Nanobody mutants against DNA-damage-inducible protein I

Target, DNA-damage-inducible protein I from Enterobacterales: MHVEVTINKSKKLPKGAVPALAVELDKRLKYRWPDIKTNVKLASSDGLSIRGGTSDDREIIEEILQEIWESADDWFQP

Starting nanobody, numbered sequentially rather than by an antibody scheme: QWQLVESGGGLVQAGGSLRLSCTASGFTRRLPQMGWYRQTAGNEREWVAFIFGSRYKRYADSVKGRFTISRDNAKNTVYLQMNSLKPEDTAVYYCATRPGILSDGYSWGQGTPVTVSS

Backbone model:
Amino acid sequence: MHVEVTINKSKKLPKGAVPALAVELDKRLKYRWPDIKTNVKLASSDGLSIRGGTSDDREIIEEILQEIWESADDWFQP
Amino acid sequence: QWQLVESGGGLVQAGGSLRLSCTASGFTRRLPQMGWYRQTAGNEREWVAFIFGSRYKRYADSVKGRFTISRDNAKNTVYLQMNSLKPEDTAVYYCATRPGILSDGYSWGQGTPVTVSS
């Protein structure tokens, strides 16, 4: 299963936040899917692209992303 | 369902101070990113400051040293302390947030007008 998160490049994000988010997402997703491939990049819009897996997998990944977003102090050290 | 509610705007003399507040009313989850923008008539919204998490703060060059952003994480509230105000700071001030990383844009408040007279 391959997961790609795109973040709109026009939005304000802290320097280093995209790499830190990528590390945290990979850690949390690999706990559940050890062979998962993940990528986080800047693009013209926000989005989530998943190749492989099921619709149930997508729902779980969306909730994990939201949990990461809400817990920024846990994974982002300025 | 939920909304950003700004307060604290008003009329103030140059050199004075105001404290703006913004609360995510009706939102039960945490908002890691909150920020302030401002707009004058006929212009695009200009970024002023943002806070990410509890510690990461950044400011536009035009307000550095005069404005301070802070937050109360327990209430999803962000503040903007504006000191040494200038007539150029006259604008409608908007609070903004990204409720989720997959949100296709910012969520905006209705704005609070600030007028700085000489």
């Amino acid at each position: 299963m391959h997961v790609e998160v795109t973040i709109n490049k026009s939005k304000k994000l802290p320097k280093g936040a995209v790499p830190a988010l990528a590390v945290e997402l990979d850690k949390r997703l690999k706990y559940r899917w050890p062979d998962i491939k993940t990528n986080v990049k800047l693009a013209s819009s926000d989005g989530l692209s998943i190749r492989g897996g099921t619709s149930d997998d997508r729902e779980i990944i969306e909730e994990i992303l939201q949990e990461i977003w809400e817990s920024a102090d846990d994974w982002f050290q300025p | 369902q939920w909304q950003l509610v700004e307060s604290g705007g008003g009329l103030v003399q140059a050199g004075g101070s105001l404290r703006l507040s913004c609360t995510a009313s009706g939102f039960t989850r945490r908002l890691p990113q909150m920020g302030w923008y401002r707009q004058t008539a006929g212009n695009e919204r200009e970024w002023v400051a943002f806070i990410f998490g509890s510690r990461y703060k950044r400011y536009a060059d035009s307000v550095k040293g005069r404005f301070t952003i802070s937050r109360d994480n327990a209430k999803n509230t962000v503040y903007l302390q504006m000191n040494s105000l200038k007539p150029e700071d006259t604008a409608v001030y908007y609070c903004a947030t990204r409720p989720g990383i997959l949100s296709d844009g910012y969520s905006w408040g209705q704005g609070t007008p600030v007028t700085v007279s000489s």

All structures and binding effects described here were computed, not measured.

The G53V mutation was predicted to make the nanobody bind far less strongly than the starting design, the initial baseline. Binder G53, in CDR2, had only grazed target A72 and D73, and the mutant could not be placed reliably on the target. A branched side chain may have crowded this helix or distorted a turn that needed glycine.

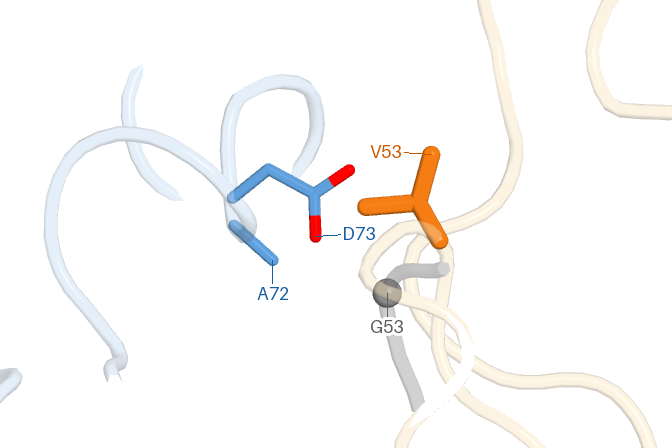
G53V laid onto the earlier design's pose near target A72 and D73, with the old side chain gray, the new one orange and target residues blue. Throughout, dashed lines are the polar contacts of just the one model drawn; a bond that most other predictions lack is treated as absent in the text.

With L102S in place, the modelled target was engaged about as well as by the baseline. The CDR3 leucine had rested against target G47, L48 and L65, whereas serine only brushed these and D46. Binder F50 gained contact with target L13. A large hydrophobic side chain thus seemed dispensable at 102, but the mutation was not kept.

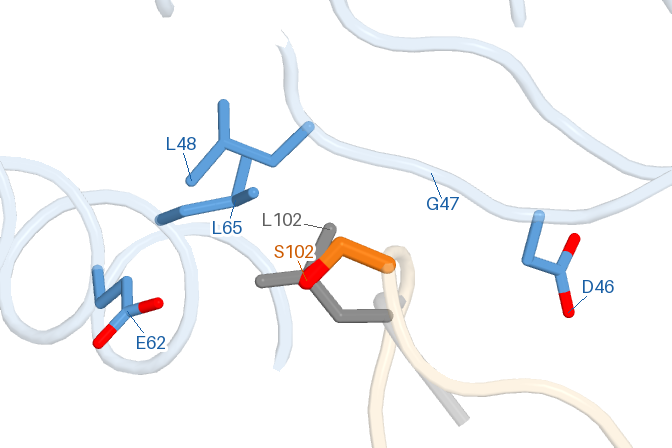
L102S with target D46, G47, L48, E62 and L65.

For the F50W/R55H mutant, predicted binding deteriorated. In CDR2, W50 kept the phenylalanine's contact with target K12 but lost P14, while H55 gave up the arginine's hydrogen bond to target Q77 and found no stable partner. Binder Y106 also lost its hydrogen bond to the target K12 backbone. This mutant alone could not separate the two effects.

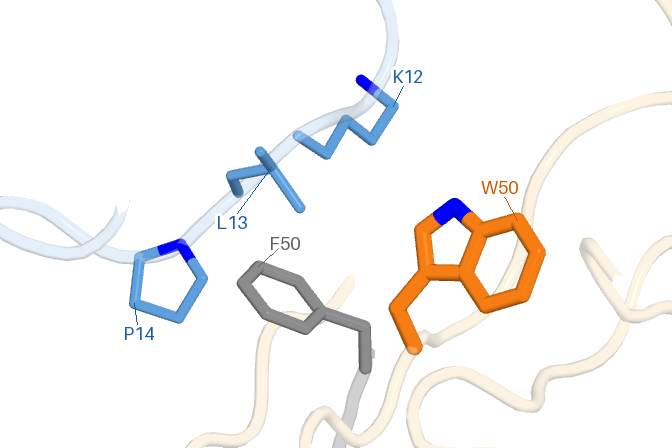
F50W in the double mutant, with target K12, L13 and P14.

Relative to the baseline, F50W alone seemed to disfavor complex formation in the model. Tryptophan again touched target K12 without P14, and binder F52 gained target L13 but lost W75. The larger ring probably fitted less well against this target loop, and it was enough to do harm without R55H.

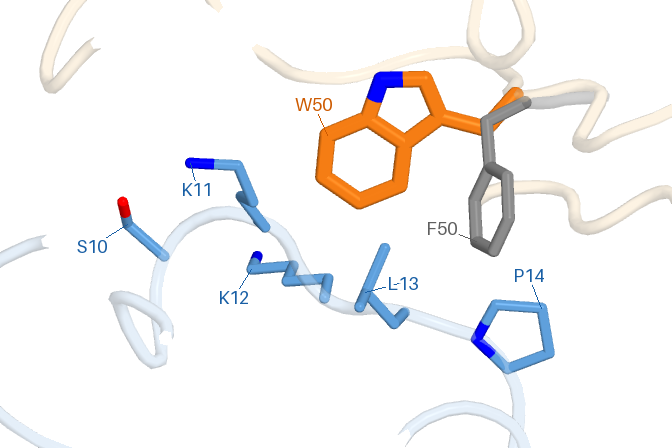
F50W with target S10, K11, K12, L13 and P14.

When mutated by P99A, the binder was expected to bind about as strongly as the baseline. This CDR3 position hydrogen-bonded to target Q66 through its backbone, which alanine did too, suggesting that the proline ring was not essential. Nearby, binder I101 gained a backbone hydrogen bond to target K11, while binder Y106 lost its bond to target K12. Proline stayed.

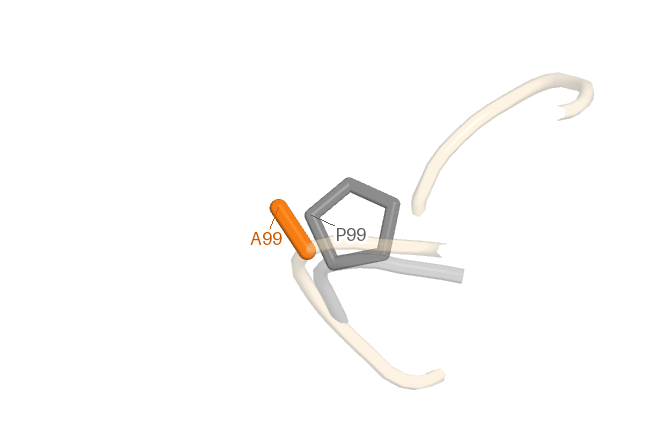
P99A, with no target residue close enough to be drawn.

With G100V, computed engagement of the target roughly matched the baseline. The CDR3 glycine had skimmed target Q66 and W69, and valine added only a light touch on K11. Binder I101 gained backbone hydrogen bonds to target K11 and Q66, but binder R29 lost its salt bridge to target E63, and binder Q33 and W47 lost contacts with target K12. These changes may have cancelled out, and glycine was retained.

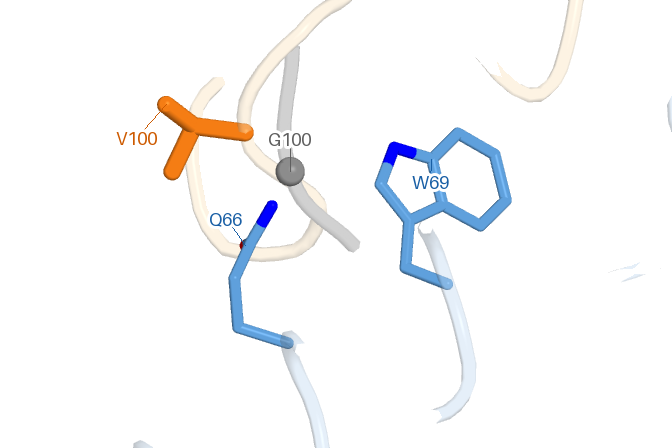
G100V with target Q66 and W69.

For the L102H mutant, predicted binding persisted essentially unchanged. Histidine lay against target G47, L48 and L65, just as leucine had. Together with the serine result, this suggested a position tolerant of different sizes and polarities. The starting design remained the baseline.

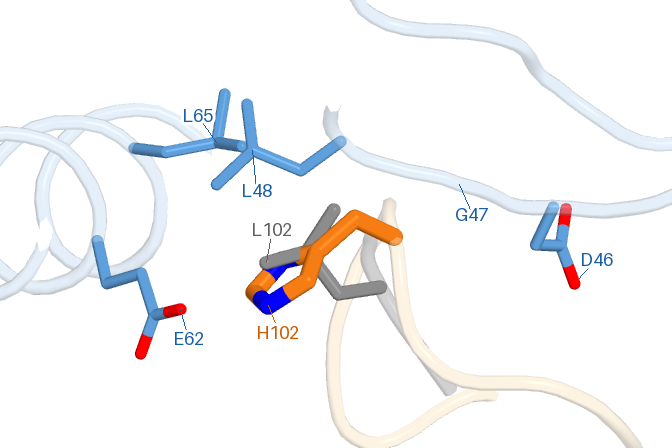
L102H with target D46, G47, L48, E62 and L65.

Compared with the baseline, Y56V was predicted to favor complex formation. Valine preserved the CDR2 tyrosine's packing against target P14, F76 and P78, though not its hydrogen bond to the K15 backbone. Binder F50 gained target L13, and binder R55 lost its bond to target Q77. A compact hydrophobic residue apparently suited this nonpolar patch, and neither hydrogen bond seemed necessary. Y56V was carried forward.

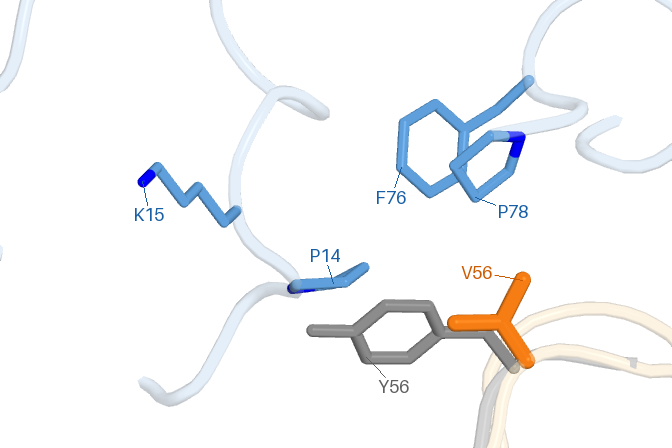
Y56V with target P14, K15, F76 and P78.

Adding R29G was predicted to make the nanobody bind far less strongly than the new baseline. The CDR1 arginine had lain along target E70 and formed a salt bridge with it, whereas glycine scarcely reached it. Binder P32 also lost target E70, and binder F50 lost target L13 and P14. The long, positive side chain probably anchored CDR1 to this acidic helix, although added loop flexibility could also have mattered.

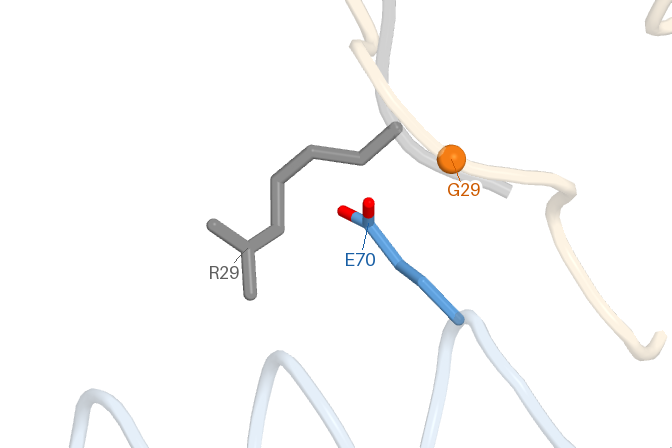
R29G near target E70, with the old binder laid onto the new pose.

With R98Y in place, the modelled target was engaged better than by the baseline. The CDR3 arginine had made a salt bridge with target D46 but also sat near the positive charge of target K11. Tyrosine retained the packing against target K11 and W69 and the backbone hydrogen bond to W69, and it both touched target K12 and hydrogen-bonded to its backbone. Relief of charge repulsion may have outweighed the lost salt bridge. The baseline became Y56V/R98Y.

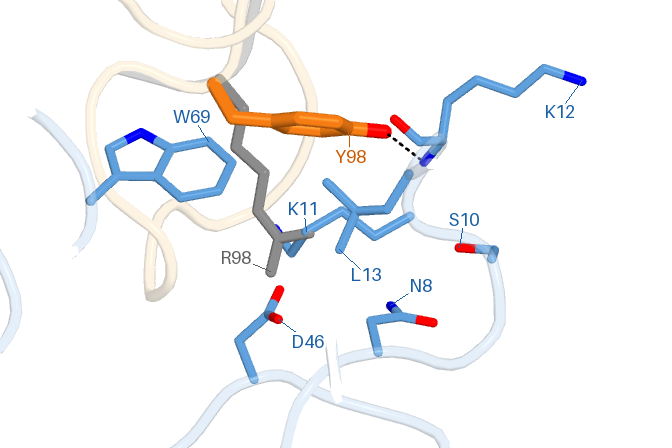
R98Y with target N8, S10, K11, K12, L13, D46 and W69.

For the I101L mutant, predicted binding deteriorated sharply. Leucine at this CDR3 position still met target I7, L21 and W69 and kept the backbone hydrogen bond to K11, but no longer packed against that lysine. Binder W47 and F50 lost their packing with target K12, and binder Y98 lost its hydrogen bond there. The altered branching may have loosened the hold on this target loop.

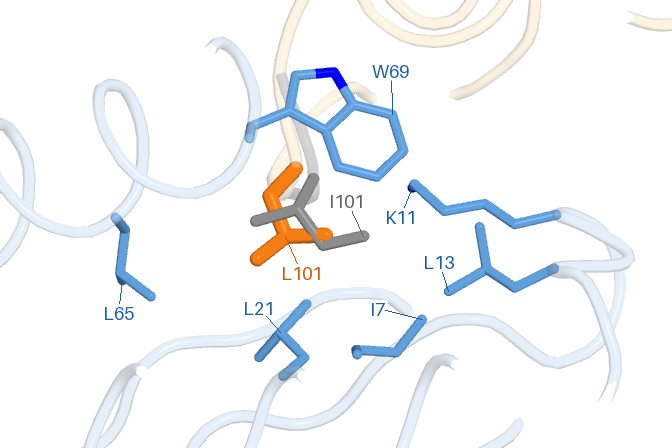
I101L with target I7, K11, L13, L21, L65 and W69.

Relative to the baseline, Q33L strongly disfavored complex formation in the model. Both glutamine and leucine at this CDR1 position leaned on target W69, so the direct contact did not explain the drop. Binder Y98, however, lost its packing and hydrogen bond with target K12, and binder S103 lost its backbone bond to target K11. Leucine may have been a poor neighbor for Y98.

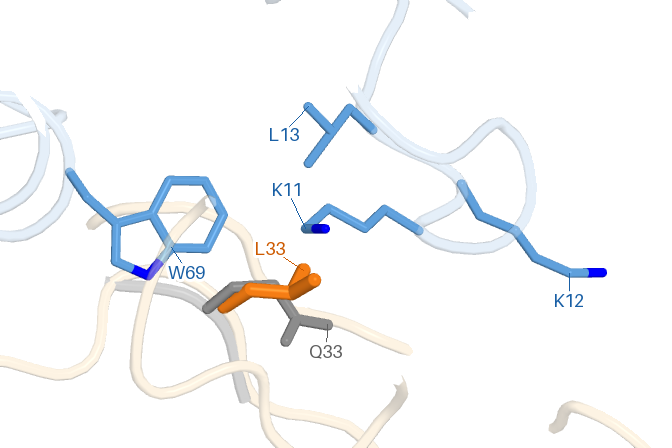
Q33L with target K11, K12, L13 and W69.

When mutated by Y98L, the binder was expected to bind more strongly than the baseline. Leucine gave up the tyrosine's contacts with target K12 but kept those with K11 and W69. Binder I101 traded packing against target K11 and L21 for L13 and L65, and binder L102 regained target L65. Since both replacements improved on arginine, uncharged packing beside target K11 probably mattered more than the tyrosine's extra hydrogen bond. The baseline became Y56V/R98L.

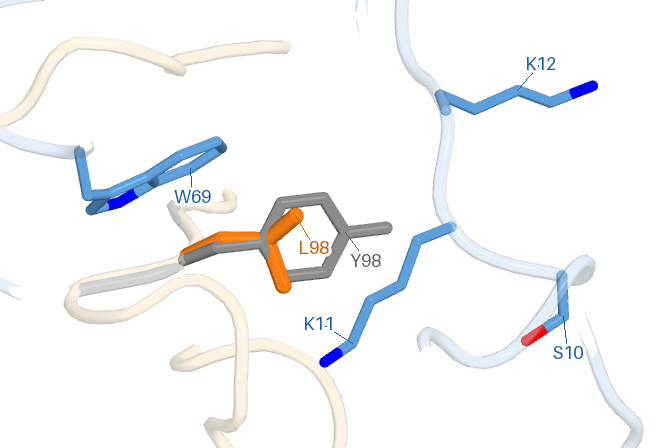
Y98L with target S10, K11, K12 and W69.

With G100R, computed engagement of the target was worse than the baseline's. Arginine made only glancing contact with target K11, Q66 and W69, little more than glycine had. Binder I101 lost target L13, binder L102 lost target G47, and binder S103 lost its backbone bond to target K11. Valine had been tolerated on an earlier baseline, so arginine's length or its charge near that lysine may have unsettled CDR3.

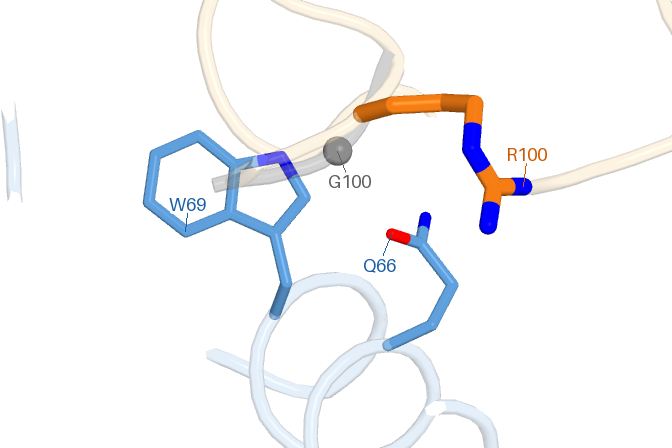
G100R with target Q66 and W69.

For I101L, now made alongside binder L98, predicted binding stayed about the same. Leucine kept target I7 and W69 and the backbone bond to K11, and exchanged target L13 and L65 for L21. Binder L102 lost target G47 and L65. The earlier large penalty therefore seemed to depend on having tyrosine at 98. Isoleucine was retained.

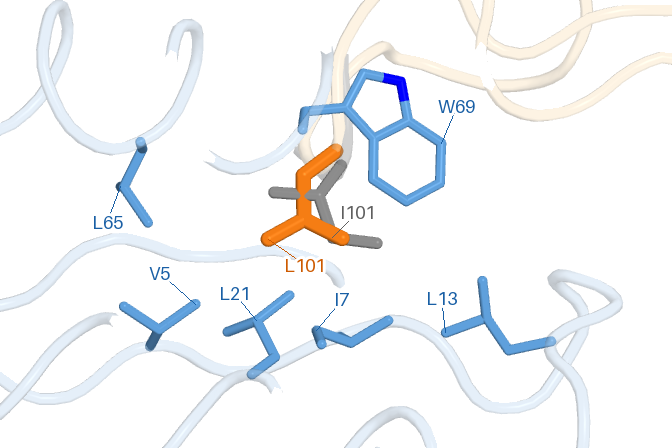
I101L with target V5, I7, L13, L21, L65 and W69.

Against the baseline, Q33L/R58D was predicted to favor complex formation. Binder L33 stayed against target W69 but lacked the glutamine's hydrogen bond to the target K12 backbone. In CDR2, R58 had just brushed target P14, and D58 made no lasting contact. Binder L102 gained target V5 and lost G47, and binder Y106 lost its packing with target K11. These contacts did not readily explain the gain. L33 may have suited L98 better than Y98, or reduced positive charge may have helped near the target's lysine-rich loop, but neither mutation was isolated on this baseline. Both were kept.

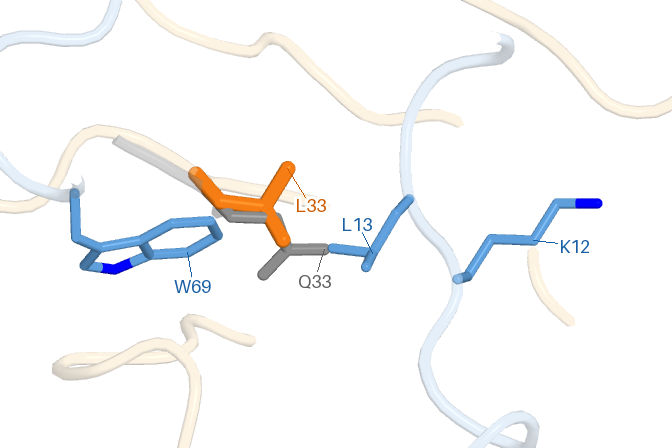
Q33L in the double mutant, with target K12, L13 and W69.

The best design overall, Q33L/Y56V/R58D/R98L, had a confidently modelled interface and was predicted to bind far better than the start: QWQLVESGGGLVQAGGSLRLSCTASGFTRRLPLMGWYRQTAGNEREWVAFIFGSRVKDYADSVKGRFTISRDNAKNTVYLQMNSLKPEDTAVYYCATLPGILSDGYSWGQGTPVTVSS

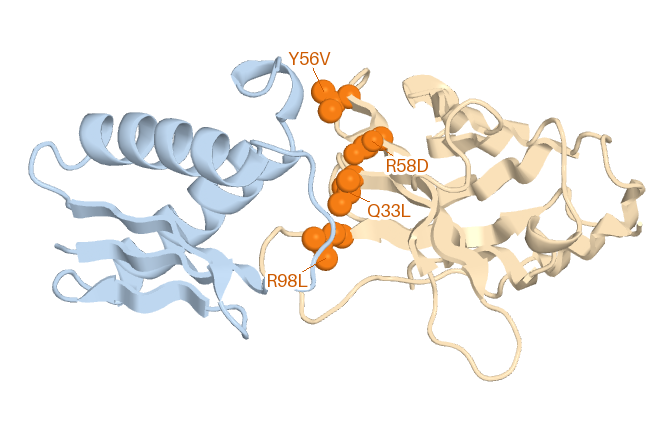
The whole final complex, with the target pale blue, the binder pale orange and the side chains that differ from the start as orange spheres.

Taken together, the predictions favored a binder that covered the target's nonpolar surface with well-fitting hydrophobic side chains. Binder P32, L33, F52, L98 and I101 surrounded target W69, with I101 also reaching target I7, L13 and L65. Binder F50, F52 and V56 covered target P14 and its neighbors. Phenylalanine was preferred to tryptophan at 50, valine to tyrosine at 56, and an uncharged residue at 98, where leucine was the best of those tried. Around this core, the favored design kept binder R29 paired with target E63 and E70, binder S54 hydrogen-bonded to target D73, and the CDR3 backbone bonded to target K11, Q66 and W69. Binder positions 99 and 102 tolerated the substitutions tested.

The predictions argued against replacing binder G53 with a bulky residue such as valine, removing the R29 side chain, or placing arginine at 98 or 100 near target K11. Leucine at binder 33 or 101 was costly alongside Y98 but acceptable in designs with L98, so these positions were best judged together.